The target is a DUF411 domain-containing protein from Pseudomonadota.

Target sequence: MSLRFLQHATLAALLALPMAASAAKPVIEVYKTAACGCCKEWVKHLEANGFTVKAQDVANPSDYREKFGIPAEYGSCHSGRVNGYALEGHVPASDIKRLLAEKPKARGLAVPAMPMGSPGMEGPRKDPYEVLLVKDGGKTAVYKRYE

Starting binder sequence: MLKVKFRFIGARPGHVAYKEIEIEVDPDADLEEVIREKIEEFREFYRENEVTSAALKVDIRTPEGKSGEHPYNFEFVTDDGVLAGFELVIQ

Here is the predicted structure of the unmutated complex.
């Protein structure tokens, strides 16, 4: 008589434990000349901020800038790429992290020339500079201003 | 004759200055001296645009269009706020 008490339908509540999806860390590709000291310091800045960097010495980094869609007037000493976004010049790691989190519709980021005090350009002087968002079509907007 | 393209890039917050020239240079010429002369010619361009940072990109091509072993691309920054300073890559 007691065996029929075991037919309670236990609705197994599927505890959907959140799987901690470990997103693959993005790899920053960097194209620079072999002798570029400030380029090497920028790579160190990225690595110190948790990025994996694949640096490659090339004869003409500007060919990569062009391929990645950054207009020549925003050019710098090195050209990079991460997750389909161009990174031209001494872009701070914090702005790259913001870019990858926000995923805007854009070509990427640029810091024209080599502003003193930007990442990889450390010294006794720190000048104001801007990180530019390069939109589809090549027009720009200020992404971040550094004072 | 070598084809030498100069890209002069200058910047300050809110402003980008850009100039591009291409010249032909004798392969036997002192290329470093040619580049220095172009830097001096363009010093006023940077001053007029009030840039605080600059880069010079130099693209050097042979008549055959060969790549790989040629010293190309120069990057430089002046240490006094007027652009002059460069890095020559020799293959």
């Amino acid at each position: 008589m007691s065996l029929r008490f075991l037919q309670h339908a236990t609705l197994a509540a599927l505890l959907a434990l959140p799987m901690a999806a470990s997103a693959a860390k993005p790899v920053i590709e960097v194209y620079k000349t072999a002798a570029c000291g400030c380029c090497k310091e920028w790579v160190k800045h990225l690595e110190a901020n948790g990025f994996t960097v694949k640096a490659q010495d090339v004869a003409n980094p500007s060919d990569y800038r062009e391929k990645f869609g950054i207009p020549a007037e925003y050019g710098s000493c090195h050209s990079g790429r991460v997750n389909g976004y161009a990174l031209e010049g001494h872009v701070p790691a914090s702005d790259i992290k913001r870019l990858l989190a926000e995923k805007p519709k854009a070509r990427g980021l640029a810091v024209p020339a080599m502003p003193m005090g930007s990442p990889g350009m450390e010294g006794p002087r720190k000048d104001p500079y801007e990180v530019l968002l390069v939109k589809d079509g090549g027009k720009t907007a200020v992404y971040k201003r550094y004072e | 004759m070598l084809k030498v393209k100069f890209r002069f890039i200058g910047a300050r917050p809110g402003h980008v200055a850009y100039k591009e020239i291409e010249i032909e240079v004798d392969p036997d010429a002192d290329l470093e001296e040619v580049i220095r002369e172009k830097i001096e010619e363009f010093r006023e361009f940077y001053r007029e645009n009030e840039v605080t940072s600059a880069a010079l990109k130099v693209d050097i091509r042979t008549p055959e269009g060969k790549s790989g072993e040629h010293p190309y691309n120069f990057e430089f920054v002046t240490d006094d706020g007027v652009l002059a300073g460069f890095e020559l890559v020799i293959q």

All structures and outcomes here are predicted rather than measured, so real binding may differ.

## Design 1

What happens when the binder takes P13D and S53F in its loops and E87W in helix 2? Predicted affinity falls sharply. Binder P13 originally rests on target P128 and E130, while S53 and E87 hydrogen-bond to the target backbone. The variant cannot be placed reliably, so its contacts are unknown.

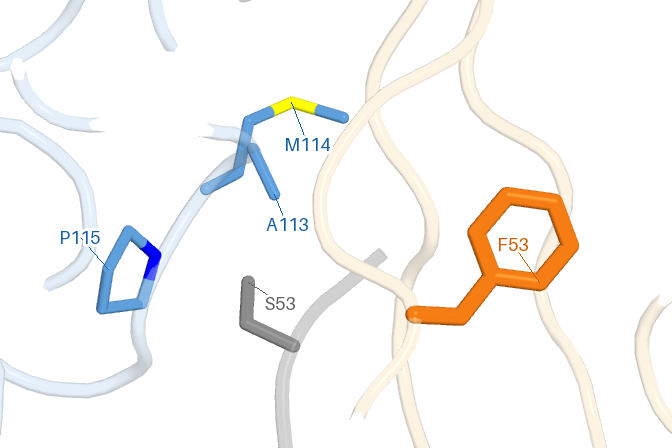
S53F laid onto the earlier pose near target A113, M114 and P115, with the old side chain gray, the new orange and the target blue. These views use one predicted model apiece and draw its polar contacts as dashes; a bond that most other predictions lack is treated as absent in the text.

## Design 2

How does the starting binder fare with loop swap E75A and helix swap E87L? It comes out far behind in the prediction. The original glutamates touch target M114, A35 and C36. Those contacts may matter, but no dependable pose shows what replaces them.

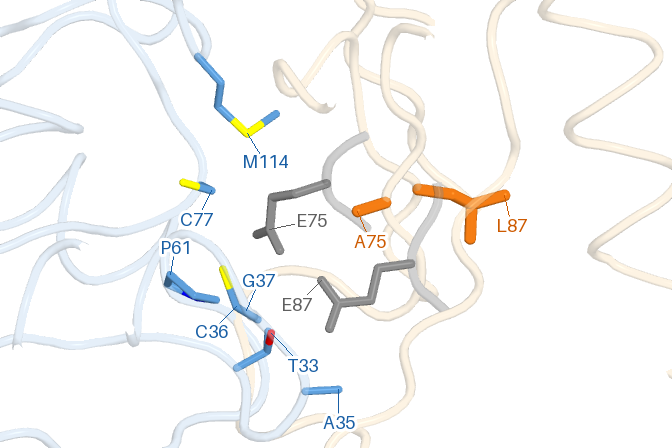
E87L and E75A laid onto the earlier pose, with target A35, C36 and M114.

## Design 3

What about K57L in strand 3 and N73S in strand 4? The modelled interaction gets stronger, making this the running best. Binder position 57 trades a hydrogen bond to target S76's backbone for packing against that residue, plausibly because leucine is easier to bury than charged lysine. As the binder shifts, its S73 meets target M114 and its I9 reaches target A113.

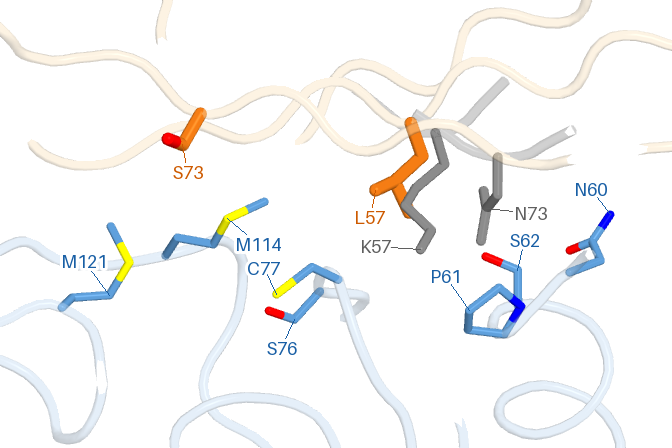
K57L and N73S with target S62, S76 and M114.

## Design 4

Do the strand swaps R7P, V16I, A55G and E69Y help? This design is inferior by the score. In the running best, binder E69 hydrogen-bonds to target A59 and S62; tyrosine instead lies against target T33 in a shifted pose. Binder G55 only grazes target A113, and both glycine and proline may destabilize the strands.

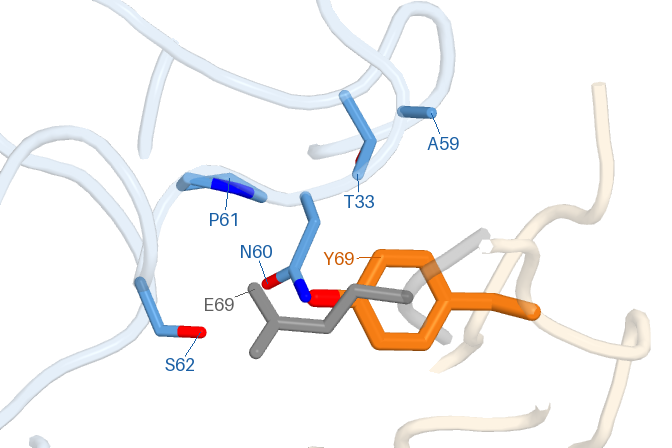
E69Y with target T33, A59 and S62, the old binder laid onto the new pose.

## Design 5

Where do Y18S, L57P, E69R and F76L lead? Predicted affinity falls. Binder R69 loses hold of target A59 through S62, and L76 lacks the earlier backbone hydrogen bond to target R125. Binder S18 and P57 also pack less, so the cost may be shared.

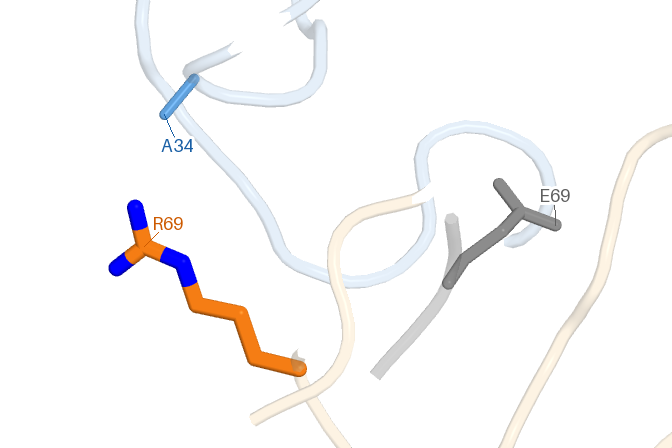
E69R near target A34, the old binder laid onto the new pose.

## Design 6

What if the strands carry Y18R, A55Y, L57Y and Y72R? The modelled interaction gets much weaker. Binder Y55 touches more target than alanine does, and Y57 hydrogen-bonds to target N60. However, the binder moves, its I9 leaving target G75 and A113 and its D59 losing the bond to N60. Two rings may be too bulky here.

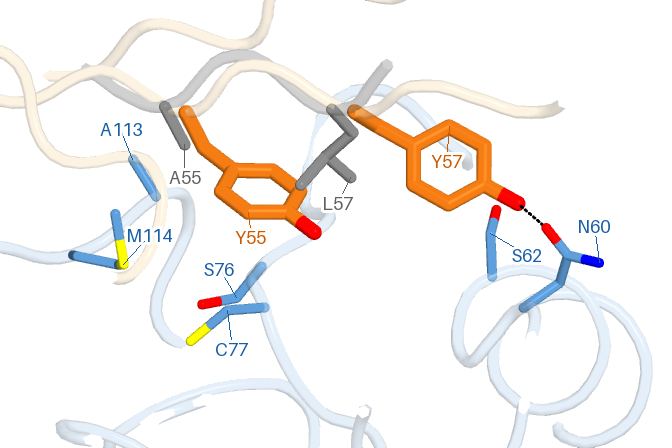
A55Y and L57Y with target N60, S76 and M114.

## Design 7

Do E50G in a loop, S73N in strand 4 and E87K in helix 2 matter? Predicted affinity is essentially unchanged, and the running best stays. Binder positions 50 and 87 have no lasting target contact in this pose, and either residue at 73 meets target M114. This suggests that K57L drives the gain in design 3.

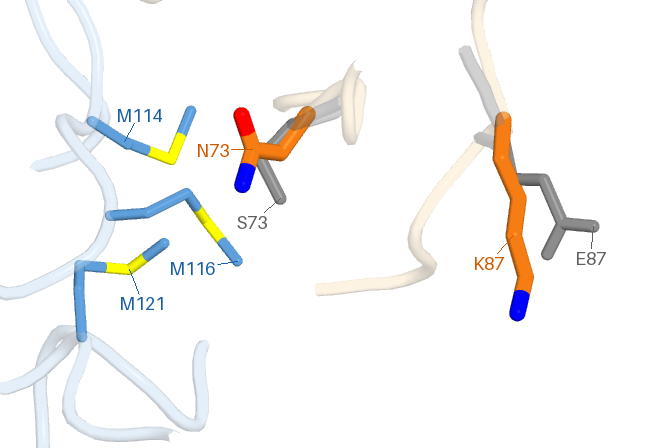
S73N and E87K with target M114, M116 and M121.

## Design 8

How do the hydrophobic swaps R7Y, P13W, A54F and E69V fare? The result is far inferior by the score. Binder Y7 removes a positive charge beside target R65, and W13 reaches target R145 and E147. But binder V69 loses the glutamate's hydrogen bonds, and S53 loses its bond to target M114, which probably outweighs the new packing.

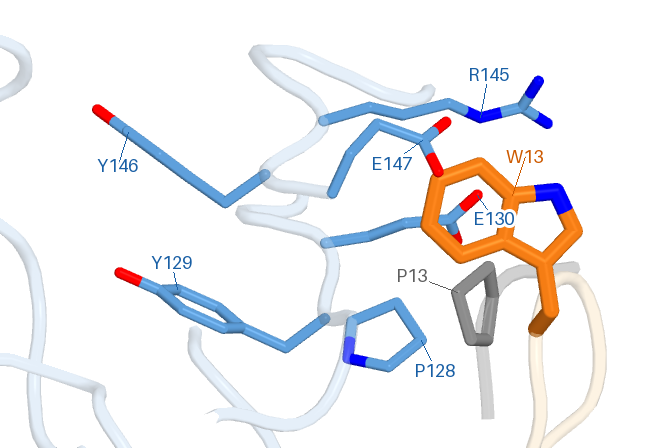
P13W with target P128, R145 and E147.

## Design 9

What follows from S53P, A55M, L57M and G85A? Predicted affinity falls steeply. Beforehand, binder S53 hydrogen-bonds to target M114's backbone, while A55 and L57 sit against target A113 and S76. Proline lacks serine's hydroxyl, but without a trustworthy pose the cause remains open.

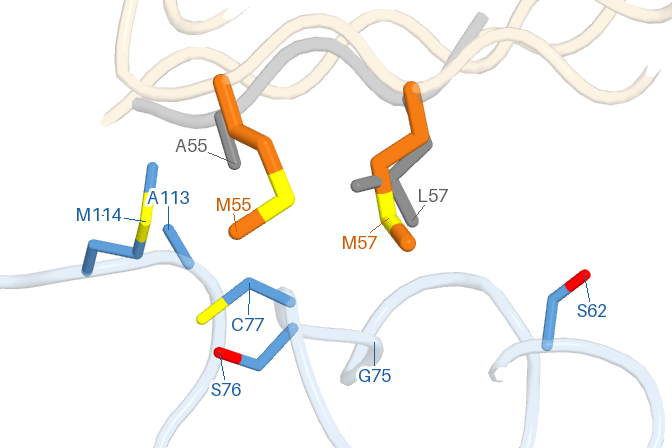
A55M and L57M with target S76, A113 and M114.

## Design 10

How does the binder respond to G14E, D59H, S67F and F76L? It comes out well behind in the prediction, with no reliable placement. Every replaced residue makes a hydrogen bond: G14 to target E130, D59 and S67 to target N60, and F76 to target R125. Disturbing them together may explain the large loss.

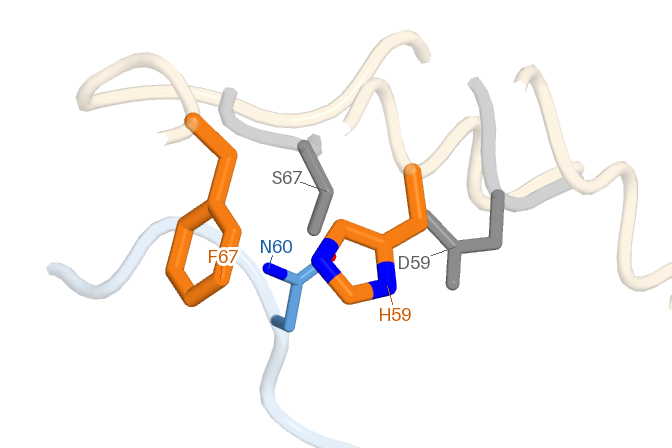
S67F and D59H beside target N60.

## Design 11

What do L31K in helix 1, A55M in strand 3 and F74L in a loop bring? Predicted affinity rises, and all three join the running best. Where alanine meets only target A113, binder M55 also covers target S76 and M114. The other swaps make no persistent contact, so this flexible, nonpolar side chain is the likeliest contributor, though it does not rescue design 9.

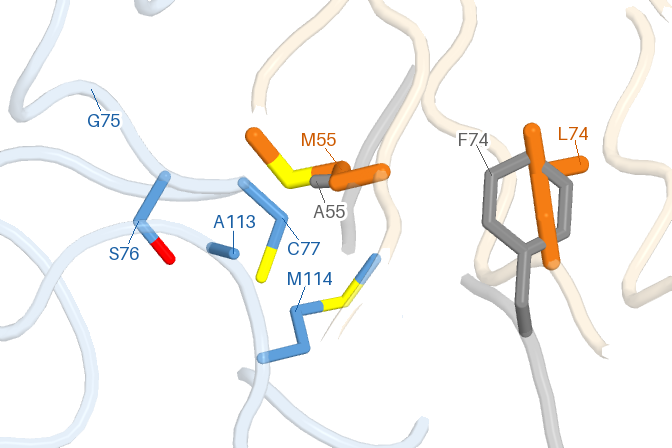
A55M and F74L with target S76, A113 and M114.

## Design 12

What if M55A and L57K restore the original strand 3? The modelled interaction gets weaker. Binder K57 regains its hydrogen bond to target S76, but A55 reaches only target A113. The recovered bond apparently cannot replace the nonpolar packing.

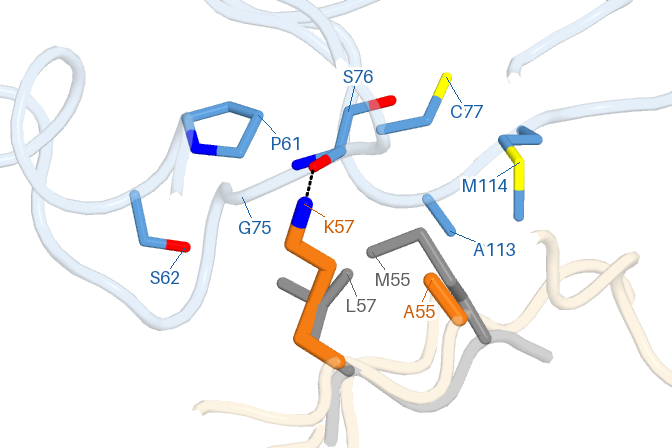
M55A and L57K with target S76, A113 and M114.

## Design 13

Does anything change with P13L, Y18F and E69D? The design comes out behind in the prediction. Binder L13 gains contacts and F18 keeps tyrosine's, but the pose shifts and D69 lets go of target A59 through S62. Aspartate preserves the charge, so charge alone seems insufficient there.

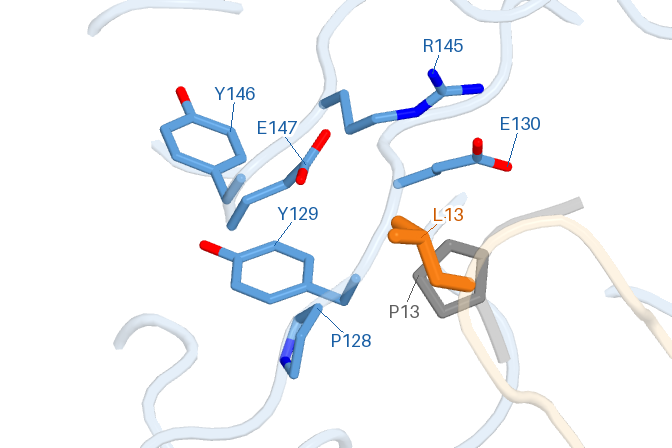
P13L with target P128, E130 and R145.

## Design 14

What comes of T52P, D59E, E69T and G81E? This design is superior by the score and becomes the running best. Binder loop residue P52 turns a glancing contact into a backbone hydrogen bond to target R125 and packing against D127, although binder S53 loses its contacts. On the strands, E59 bonds to target S62 instead of N60, while T69 keeps the backbone pairing with target A59 and bonds to N60. Binder E81 makes no lasting contact, and no swap can take sole credit.

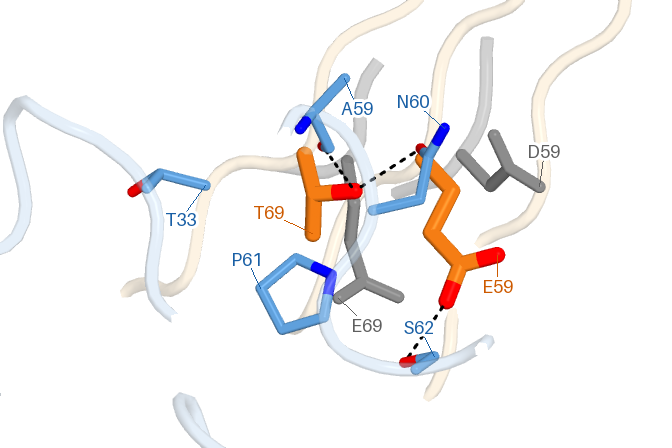
E69T and D59E with target A59, N60 and S62.

## Design 15

And R12W in strand 1 with G68S in strand 4? Predicted affinity falls. Before and after, binder position 12 merely brushes target P128, and position 68 brushes target A59 and N60. Binder P52 slips off target D127, but the contacts explain little else.

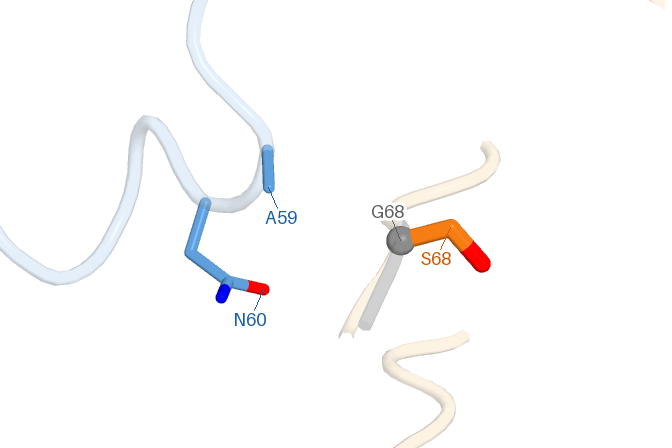
G68S beside target A59 and N60.

## Design 16

How does strand 4 take T69E, H70F, P71A and S73P? The modelled interaction holds about level, so the running best stands. Binder E69 keeps the pairing with target A59 and bonds to S62, suggesting that glutamate and threonine both serve. Binder A71 gives up target M114 while P73 settles against it, perhaps compensating.

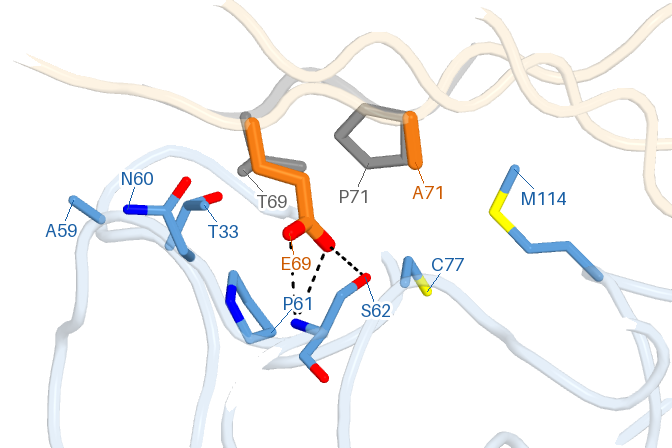
T69E and P71A with target A59, S62, C77 and M114.

## Design 17

What is the effect of Y18W, M55S and F76D? By the score, the design is inferior. Binder S55 gains a hydrogen bond to target M114's backbone but leaves target S76 and C77, and binder D76 loses phenylalanine's contact with target M116. Since binder W18 keeps its partners, lost nonpolar packing is a likely cause.

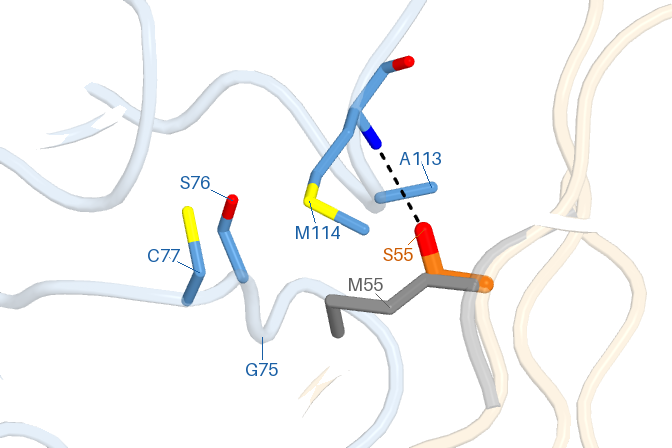
M55S with target S76, C77, A113 and M114.

## Design 18

Where do V16I, Y18M, M55E and F76R leave the binder? It lands far behind in the prediction. Binder E55 keeps methionine's neighbors and adds a hydrogen bond to target C77's backbone, but burying a charge there is probably costly. Meanwhile, binder M18 loses target A72 and binder R76 loses target M116.

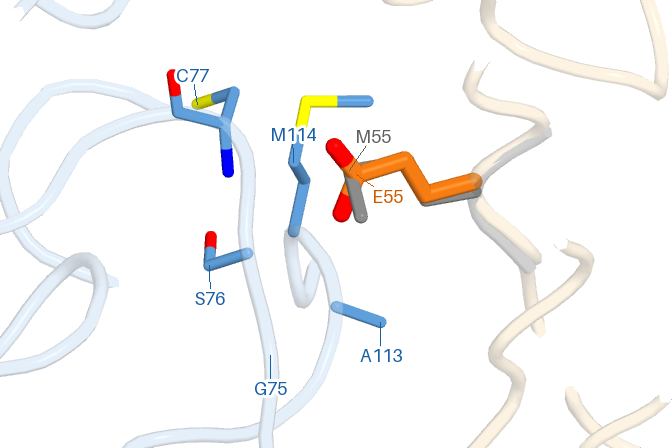
M55E with target S76, C77, A113 and M114.

## What the target favors

Design 14 is the overall best, far ahead of the start in the prediction, with a confidently modelled interface. It carries L31K, T52P, A55M, K57L, D59E, E69T, N73S, F74L and G81E.

Final binder sequence: MLKVKFRFIGARPGHVAYKEIEIEVDPDADKEEVIREKIEEFREFYRENEVPSAMLLVEIRTPEGKSGTHPYSLEFVTDDEVLAGFELVIQ

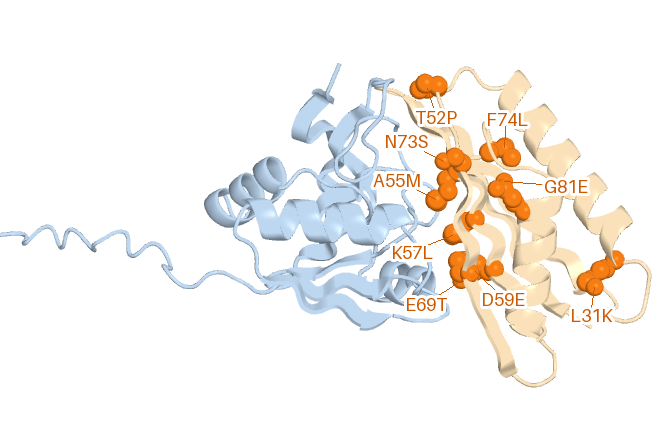
The final complex, with the target pale blue, the binder pale orange and side chains that differ from the start as orange spheres.

Because the swaps come in groups, single-position preferences are inferences. The predictions favor methionine at binder position 55, against target S76, C77, A113 and M114, with leucine nearby at 57 and phenylalanine at 76 against target M116. Along target A59 through S62, they favor hydrogen-bonding binder residues: threonine or glutamate at 69, serine at 67 and an acidic side chain at 59.

The favored binder also keeps I9, V16 and Y18 against the target's A72 to Y74 and P112 to A113 loops, while its P13, G14 and P52 hold the region from target R125 to E130.

The predictions argue against tiny, charged or aromatic residues at binder position 55, lysine at 57, replacing binder F76, and any swap at 69 that breaks the backbone pairing with target A59.